# Substitutions in a minibinder against a Staphylococcus pathogenicity island protein

The target was a pathogenicity island protein from Staphylococcus.

Target sequence: MKKQKFKRLAIDLLQKIEGEGMIIEYIDNTIWFHHSHDNYKEGMASIYMFNNTHKDTEILARYEQAKKVIAGERLVCDE

Starting binder: GVGPSPFKTKEEALAFMKDLLKKEYNANVKSASVSAEPADGDPDAIIFKGVLYDEDGMAWAVEIRGRKVAVQESSSTEDEWYKVEDVLQ

Here is the predicted structure of the unmutated complex.
């Protein structure tokens, strides 16, 4: 994905976080999403978007998953 | 909370991440970016975060939180968790 479009996905996720136990980070052309929750076996779960290796369709699918987690519609590991 | 880190520098953490990926995944790291930050204001509870690329073209996220490590390959959707002591043998 073009870097500016990819960074806008990170900014959009950050704007949606109302922020209990959720972190968005941008590290080396990669979006890191973390959700801390007691229902995860290790207390935290992650969604990564690797712009260097993921196709745009995979990035967008993971972005949509992150939005659902932020909205409280699911956990990272559901379905 | 995040417990004390067994690593003091990004270089030590990177060496561990490379060793983990080689031992557990037979992945040979070609390049990496590693950051370090204190957890919860504790200077001994350092979190290390790596984006690593292997020679087969896969990317990896590795996060060291005290003595626990989360790993995810770019083709995976799930974290795999390790204890530092188990990797160091």
């Amino acid at each position: 994905m073009k870097k500016q479009k990819f960074k806008r996905l990170a900014i959009d996720l950050l704007q949606k976080i109302e922020g209990e136990g959720m972190i968005i980070e941008y590290i080396d052309n990669t979006i890191w999403f973390h959700h801390s929750h007691d229902n995860y076996k290790e207390g935290m779960a992650s969604i990564y978007m690797f712009n260097n290796t993921h196709k745009d369709t995979e990035i967008l699918a993971r972005y949509e998953q992150a939005k659902k987690v932020i909205a409280g519609e699911r956990l990272v590991c559901d379905e | 909370g995040v417990g004390p880190s067994p690593f003091k520098t990004k270089e030590e953490a990177l060496a561990f991440m490379k060793d983990l990926l080689k031992k557990e995944y037979n992945a040979n790291v070609k390049s990496a970016s590693v950051s370090a930050e204190p957890a919860d204001g504790d200077p001994d509870a350092i979190i290390f975060k790596g984006v690593l690329y292997d020679e087969d073209g896969m990317a990896w996220a590795v996060e060291i939180r005290g003595r626990k490590v989360a790993v995810q390959e770019s083709s995976s959707t799930e974290d795999e968790w390790y204890k530092v002591e188990d990797v160091l043998q």

All structures and binding outcomes here were predicted by computation, not observed experimentally.

## 1. S35->V

Candidate S35->V was assessed, and the verdict was a large predicted gain. On the binder's first strand, S35 had only grazed target I27, whereas valine packed against it. A branched, nonpolar side chain presumably suited this hydrophobic neighbour better than a hydroxyl did. The candidate became the parent, the design on which further changes were made.

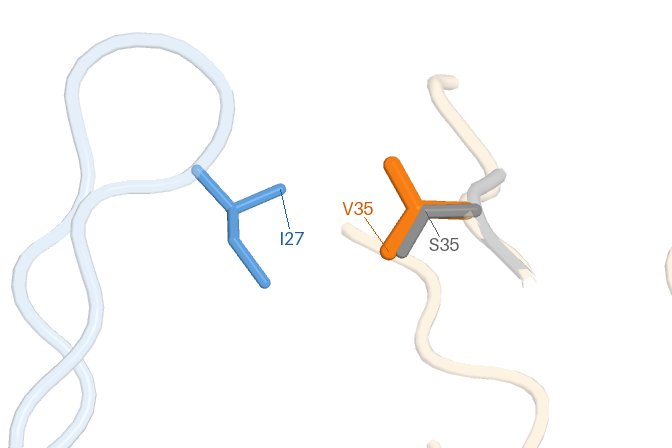
S35->V beside target I27, with the old side chain gray, the new one orange and the target blue. In every panel, a dashed line is a polar contact in that particular model; the text goes by what most predictions agree on, which may be fewer bonds.

## 2. A59->Y

Next to the parent, the A59->Y candidate was predicted to bind far worse. A59, on the third strand, had rested against target F50 and T53. The candidate could not be placed reliably, but tyrosine may have been too bulky for this spot. The parent was kept.

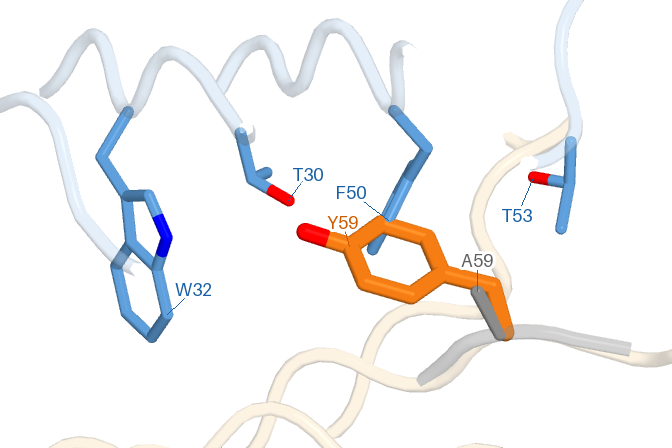
A59->Y, overlaid on the parent's pose, with target T30, W32, F50 and T53.

## 3. K49->R, V51->T and S74->E

Carrying K49->R, V51->T and S74->E, the binder was expected to be much weaker than the parent. On the second strand, R49 still met target I27 and W32 but lacked lysine's salt bridge to E25. Binder T51 kept its contact with target F50, yet traded packing on I27, D28 and W32 for a hydrogen bond to W32. Binder loop residue E74 added packing and a hydrogen bond to target T53. Reduced nonpolar contact was a plausible cost, though no change was isolated. None was retained.

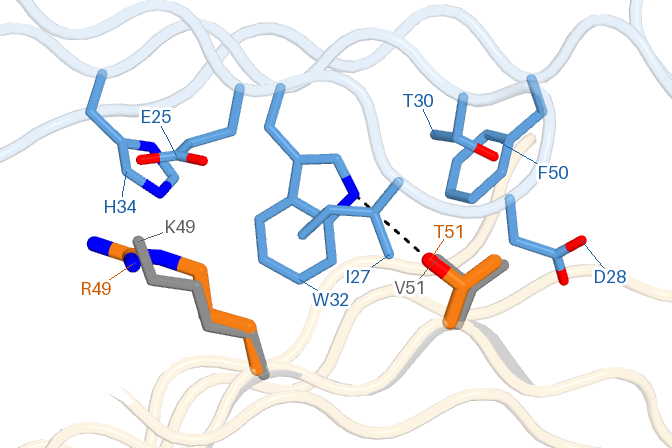
V51->T and K49->R with target E25, I27, D28, W32 and F50.

## 4. S33->N, Q72->V and S74->Y

For S33->N, Q72->V and S74->Y versus the parent, the prediction was far weaker binding. S33 had hydrogen-bonded to target D28, Q72 had lain against target Y48, and S74 had touched target F50 while forming backbone hydrogen bonds with H54 and R62. With no dependable model of the complex, the loss could not be apportioned. The parent stood.

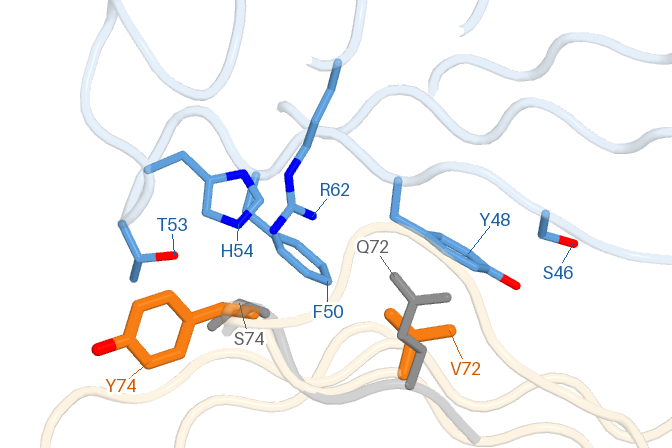
S74->Y and Q72->V with target Y48, F50, H54 and R62.

## 5. K49->E, A61->G and S74->N

K49->E, A61->G and S74->N together gave a binder predicted to be far poorer than the parent. Its placement was uncertain. Glutamate may have repelled target E25, and glycine removed the methyl group that A61 had set against target W32, Y48 and F50. The loop change could also have contributed, and all three were discarded.

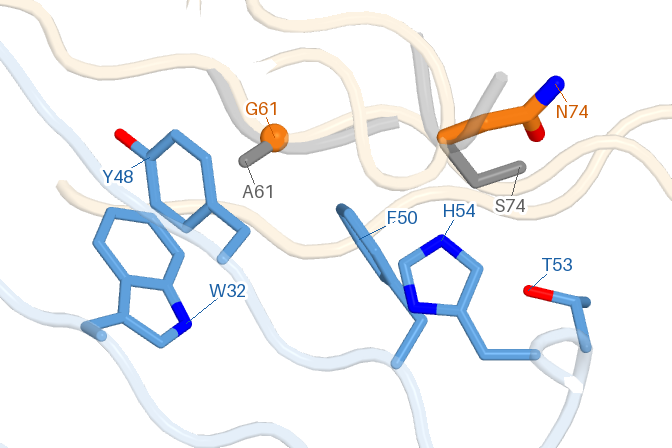
S74->N and A61->G, overlaid on the parent's pose, with target W32, Y48, F50, T53 and H54.

## 6. A61->L

The verdict on A61->L was a large predicted loss. No reliable binding geometry emerged. Leucine normally pairs well with aromatic rings, so the result suggested limited room between the third strand and target W32, Y48 and F50. Alanine was kept.

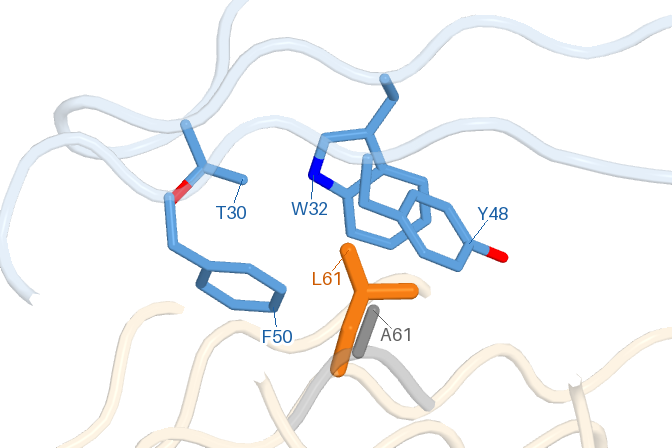
A61->L with target T30, W32, Y48 and F50.

## 7. T77->L

Compared with the parent, the T77->L candidate bound far worse in the model. This loop threonine had lightly brushed target S46 and R62, and leucine made similarly marginal contact with E58 and R62. These contacts did not explain the loss. The change was dropped.

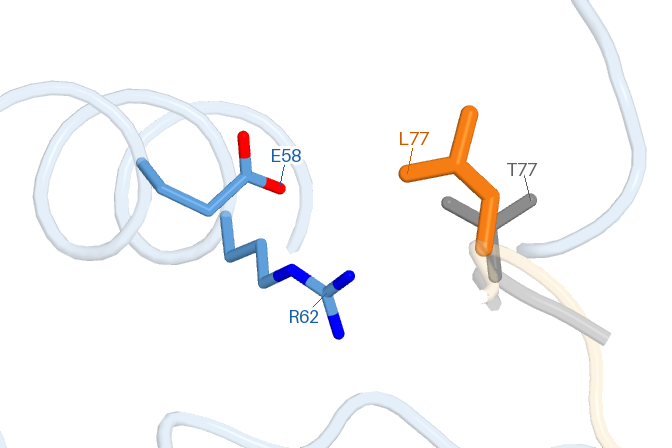
T77->L with target E58 and R62.

## 8. A61->I

With A61->I, the binder was expected to be much weaker than the parent. Isoleucine still lay against target W32, Y48 and F50. However, binder V35 and V51 lost their packing on target I27, and binder E63 lost its hydrogen bond to target H34. The larger residue probably pushed neighbouring surfaces apart, and it was not adopted.

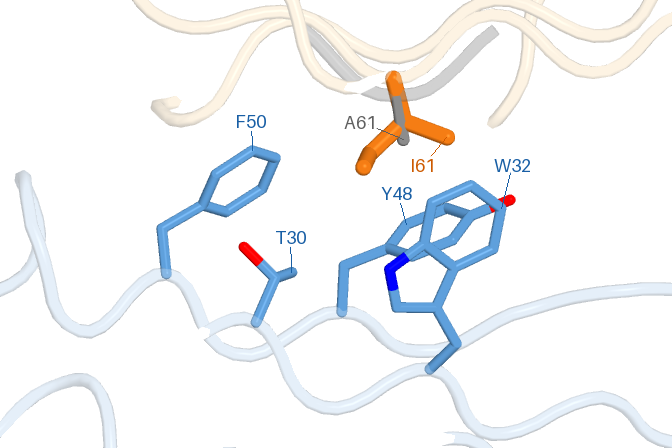
A61->I with target T30, W32, Y48 and F50.

## 9. A59->L, S74->Y and D79->G

Set against the parent, A59->L, S74->Y and D79->G gave far weaker computed binding. The first two enlarged residues beside target F50, and the third removed a loop carboxylate that had hydrogen-bonded to the side chain and backbone of target S46. Crowding or lost bonds could have been responsible, but the complex was too uncertain to tell. The parent was unchanged.

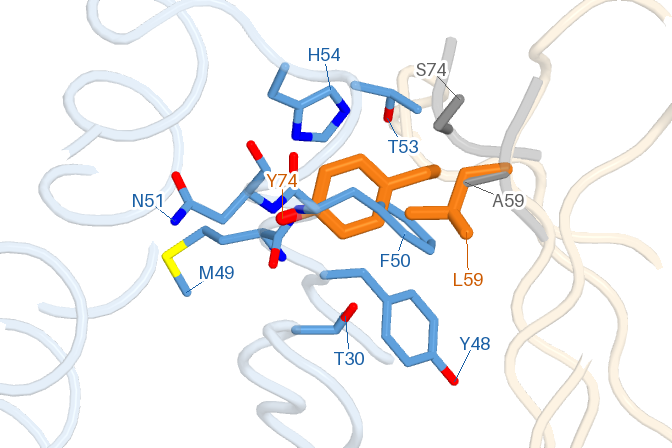
S74->Y and A59->L, overlaid on the parent's pose, with target Y48, F50, T53 and H54.

## 10. A61->F

A61->F yielded a binder predicted to be far poorer than the parent. Although phenylalanine can stack with aromatic residues such as target W32, Y48 and F50, no trustworthy arrangement was found. As with leucine and isoleucine, excess bulk was the likely cause, and alanine stayed.

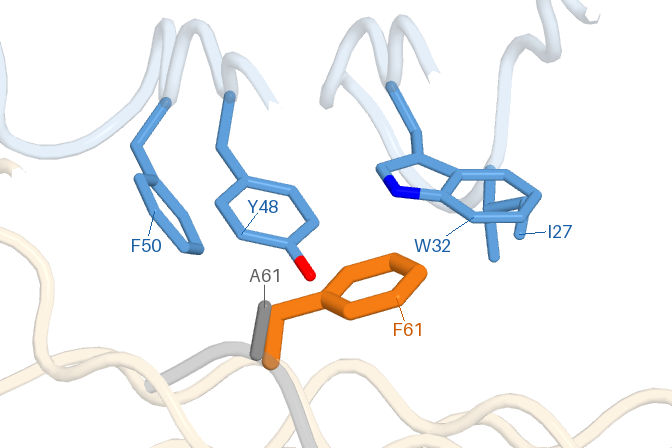
A61->F with target I27, W32, Y48 and F50.

## 11. E63->Q

E63->Q was assessed, and the verdict was a predicted gain. On the third strand, glutamate had packed against target W32 and hydrogen-bonded to H34. Glutamine kept both interactions, adding packing on target H34 and a hydrogen bond to Y48. Its neutral amide can both donate and accept hydrogen bonds and is easier to bury than a carboxylate, and either property may have helped. This candidate became the parent.

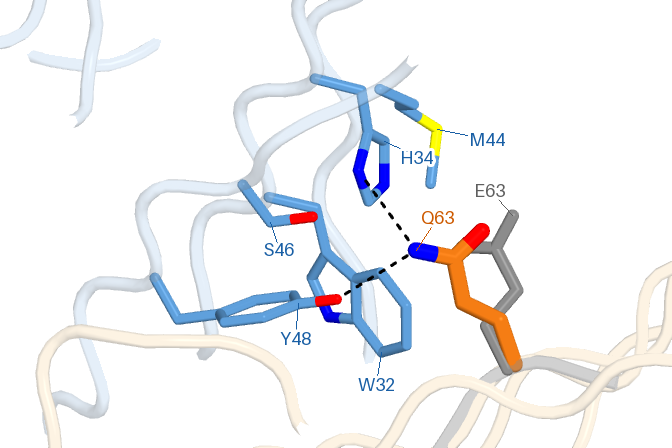
E63->Q with target W32, H34 and Y48.

## 12. S33->T, W60->F and E73->S

Next to the parent, the candidate with S33->T, W60->F and E73->S was predicted to bind better. T33 preserved the packing and hydrogen bond with target D28, while F60 and S73 only skimmed target F50. Elsewhere, binder Q72 gained hydrogen bonds to target R62 and the S46 backbone. Packing on target T53 passed from binder Y53 and A59 to S74, and binder V51 lost its packing on target F50. A small resettling of the interface may have produced the gain, which could not be credited to any single change. All three were carried forward.

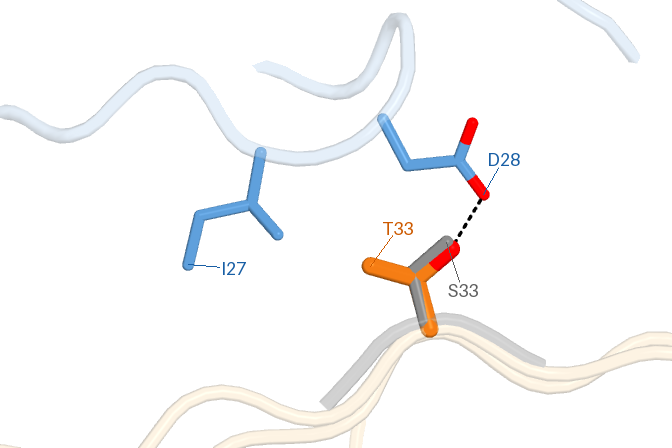
S33->T with target I27 and D28.

## 13. K68->E

Carrying K68->E, the binder was expected to be about as strong as the parent. The fourth-strand lysine had formed a salt bridge with target E42, whereas glutamate made no lasting contact. The bridge apparently contributed little, as is common for charge pairs exposed to water. The parent was kept.

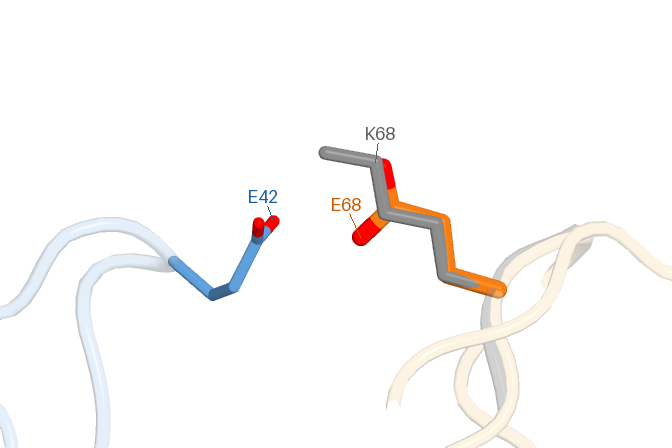
K68->E with target E42.

## 14. E37->H

For E37->H versus the parent, predicted binding was about the same. On the first strand, E37 had placed a negative charge near target E25, which histidine scarcely touched. Removing that charge brought no evident benefit, suggesting that any repulsion was mild. E37 remained.

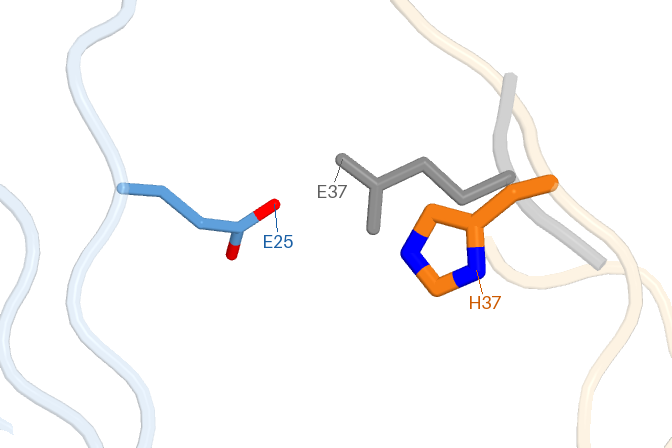
E37->H with target E25.

## 15. K49->D

K49->D gave a binder predicted to be poorer than the parent. Aspartate still met target W32, but lost the packing on E25 and I27 and replaced the E25 salt bridge with a close pairing of like charges. Among other shifts, binder Q63 exchanged its hydrogen bond to target H34 for one to S46, and binder R65 lost its packing on target M44. Repulsion plausibly unsettled the region, and the change was rejected.

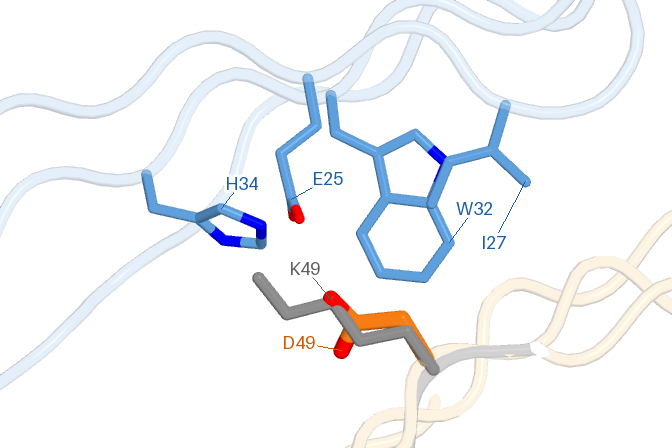
K49->D with target E25, I27, W32 and H34.

## 16. K49->S

The computed verdict on K49->S was neutral. Serine retained only the contact with target W32, and binder Q63 lost its hydrogen bonds to target H34 and Y48. Those bonds and the E25 salt bridge therefore seemed dispensable, pointing to negative charge as the cause of aspartate's penalty. Lysine was kept.

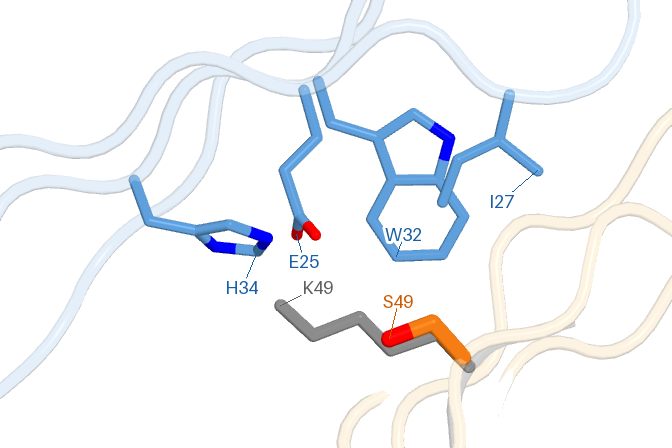
K49->S with target E25, I27, W32 and H34.

## 17. E78->I

Compared with the parent, the E78->I candidate was predicted to bind about equally well. Neither side chain at this loop position engaged the target consistently. Binder V51 regained packing on target F50 without apparent benefit, and the parent stood.

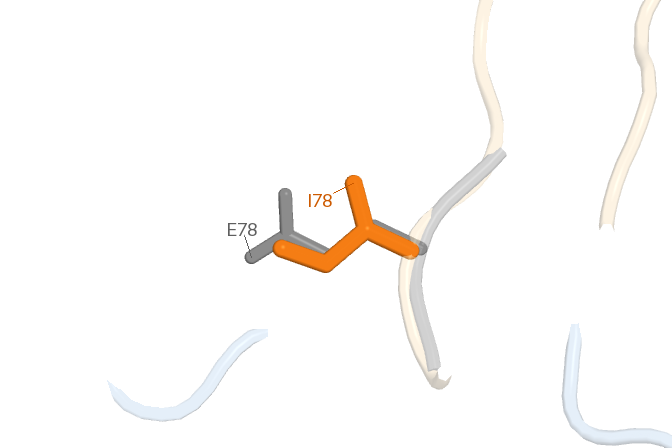
E78->I, with no target residue near enough to be drawn.

## Final design and target preferences

The best design combined S33->T, S35->V, W60->F, E63->Q and E73->S. It was predicted to bind far better than the starting binder, with a confidently modelled interface.

Final binder: GVGPSPFKTKEEALAFMKDLLKKEYNANVKSATVVAEPADGDPDAIIFKGVLYDEDGMAFAVQIRGRKVAVQSSSSTEDEWYKVEDVLQ

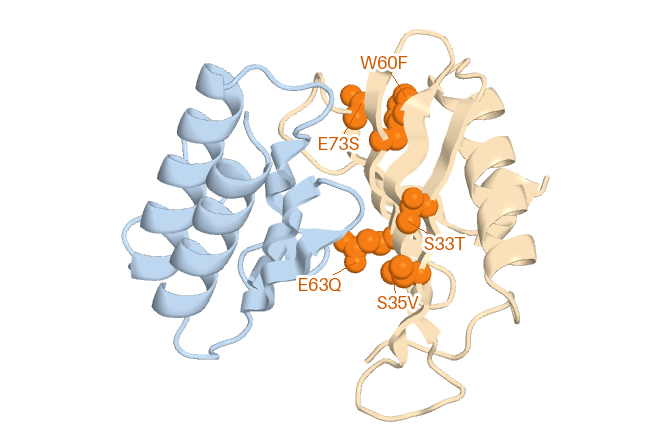
The final complex, with the target pale blue, the binder pale orange and side chains differing from the start as orange spheres.

The predictions favoured a binder sheet fitted closely against target I27, W32, Y48 and F50. Valines at binder positions 35 and 51 covered the I27 side, alanines at 59 and 61 sat against the aromatic rings, and neutral glutamine was preferred to glutamate at 63. Around this core, binder T33, Y53, Q72 and D79 hydrogen-bonded to target D28, N52, R62 and S46, respectively, while binder S74 and S76 added backbone bonds. The individual value of these surrounding polar contacts was not established.

The modelled salt bridges from binder positions 49 and 68 could each be lost at little cost. The predictions instead favoured avoiding negative charge at 49, leucine at 77, and bulky side chains at 59 and especially 61, where every larger residue tried was far worse than alanine.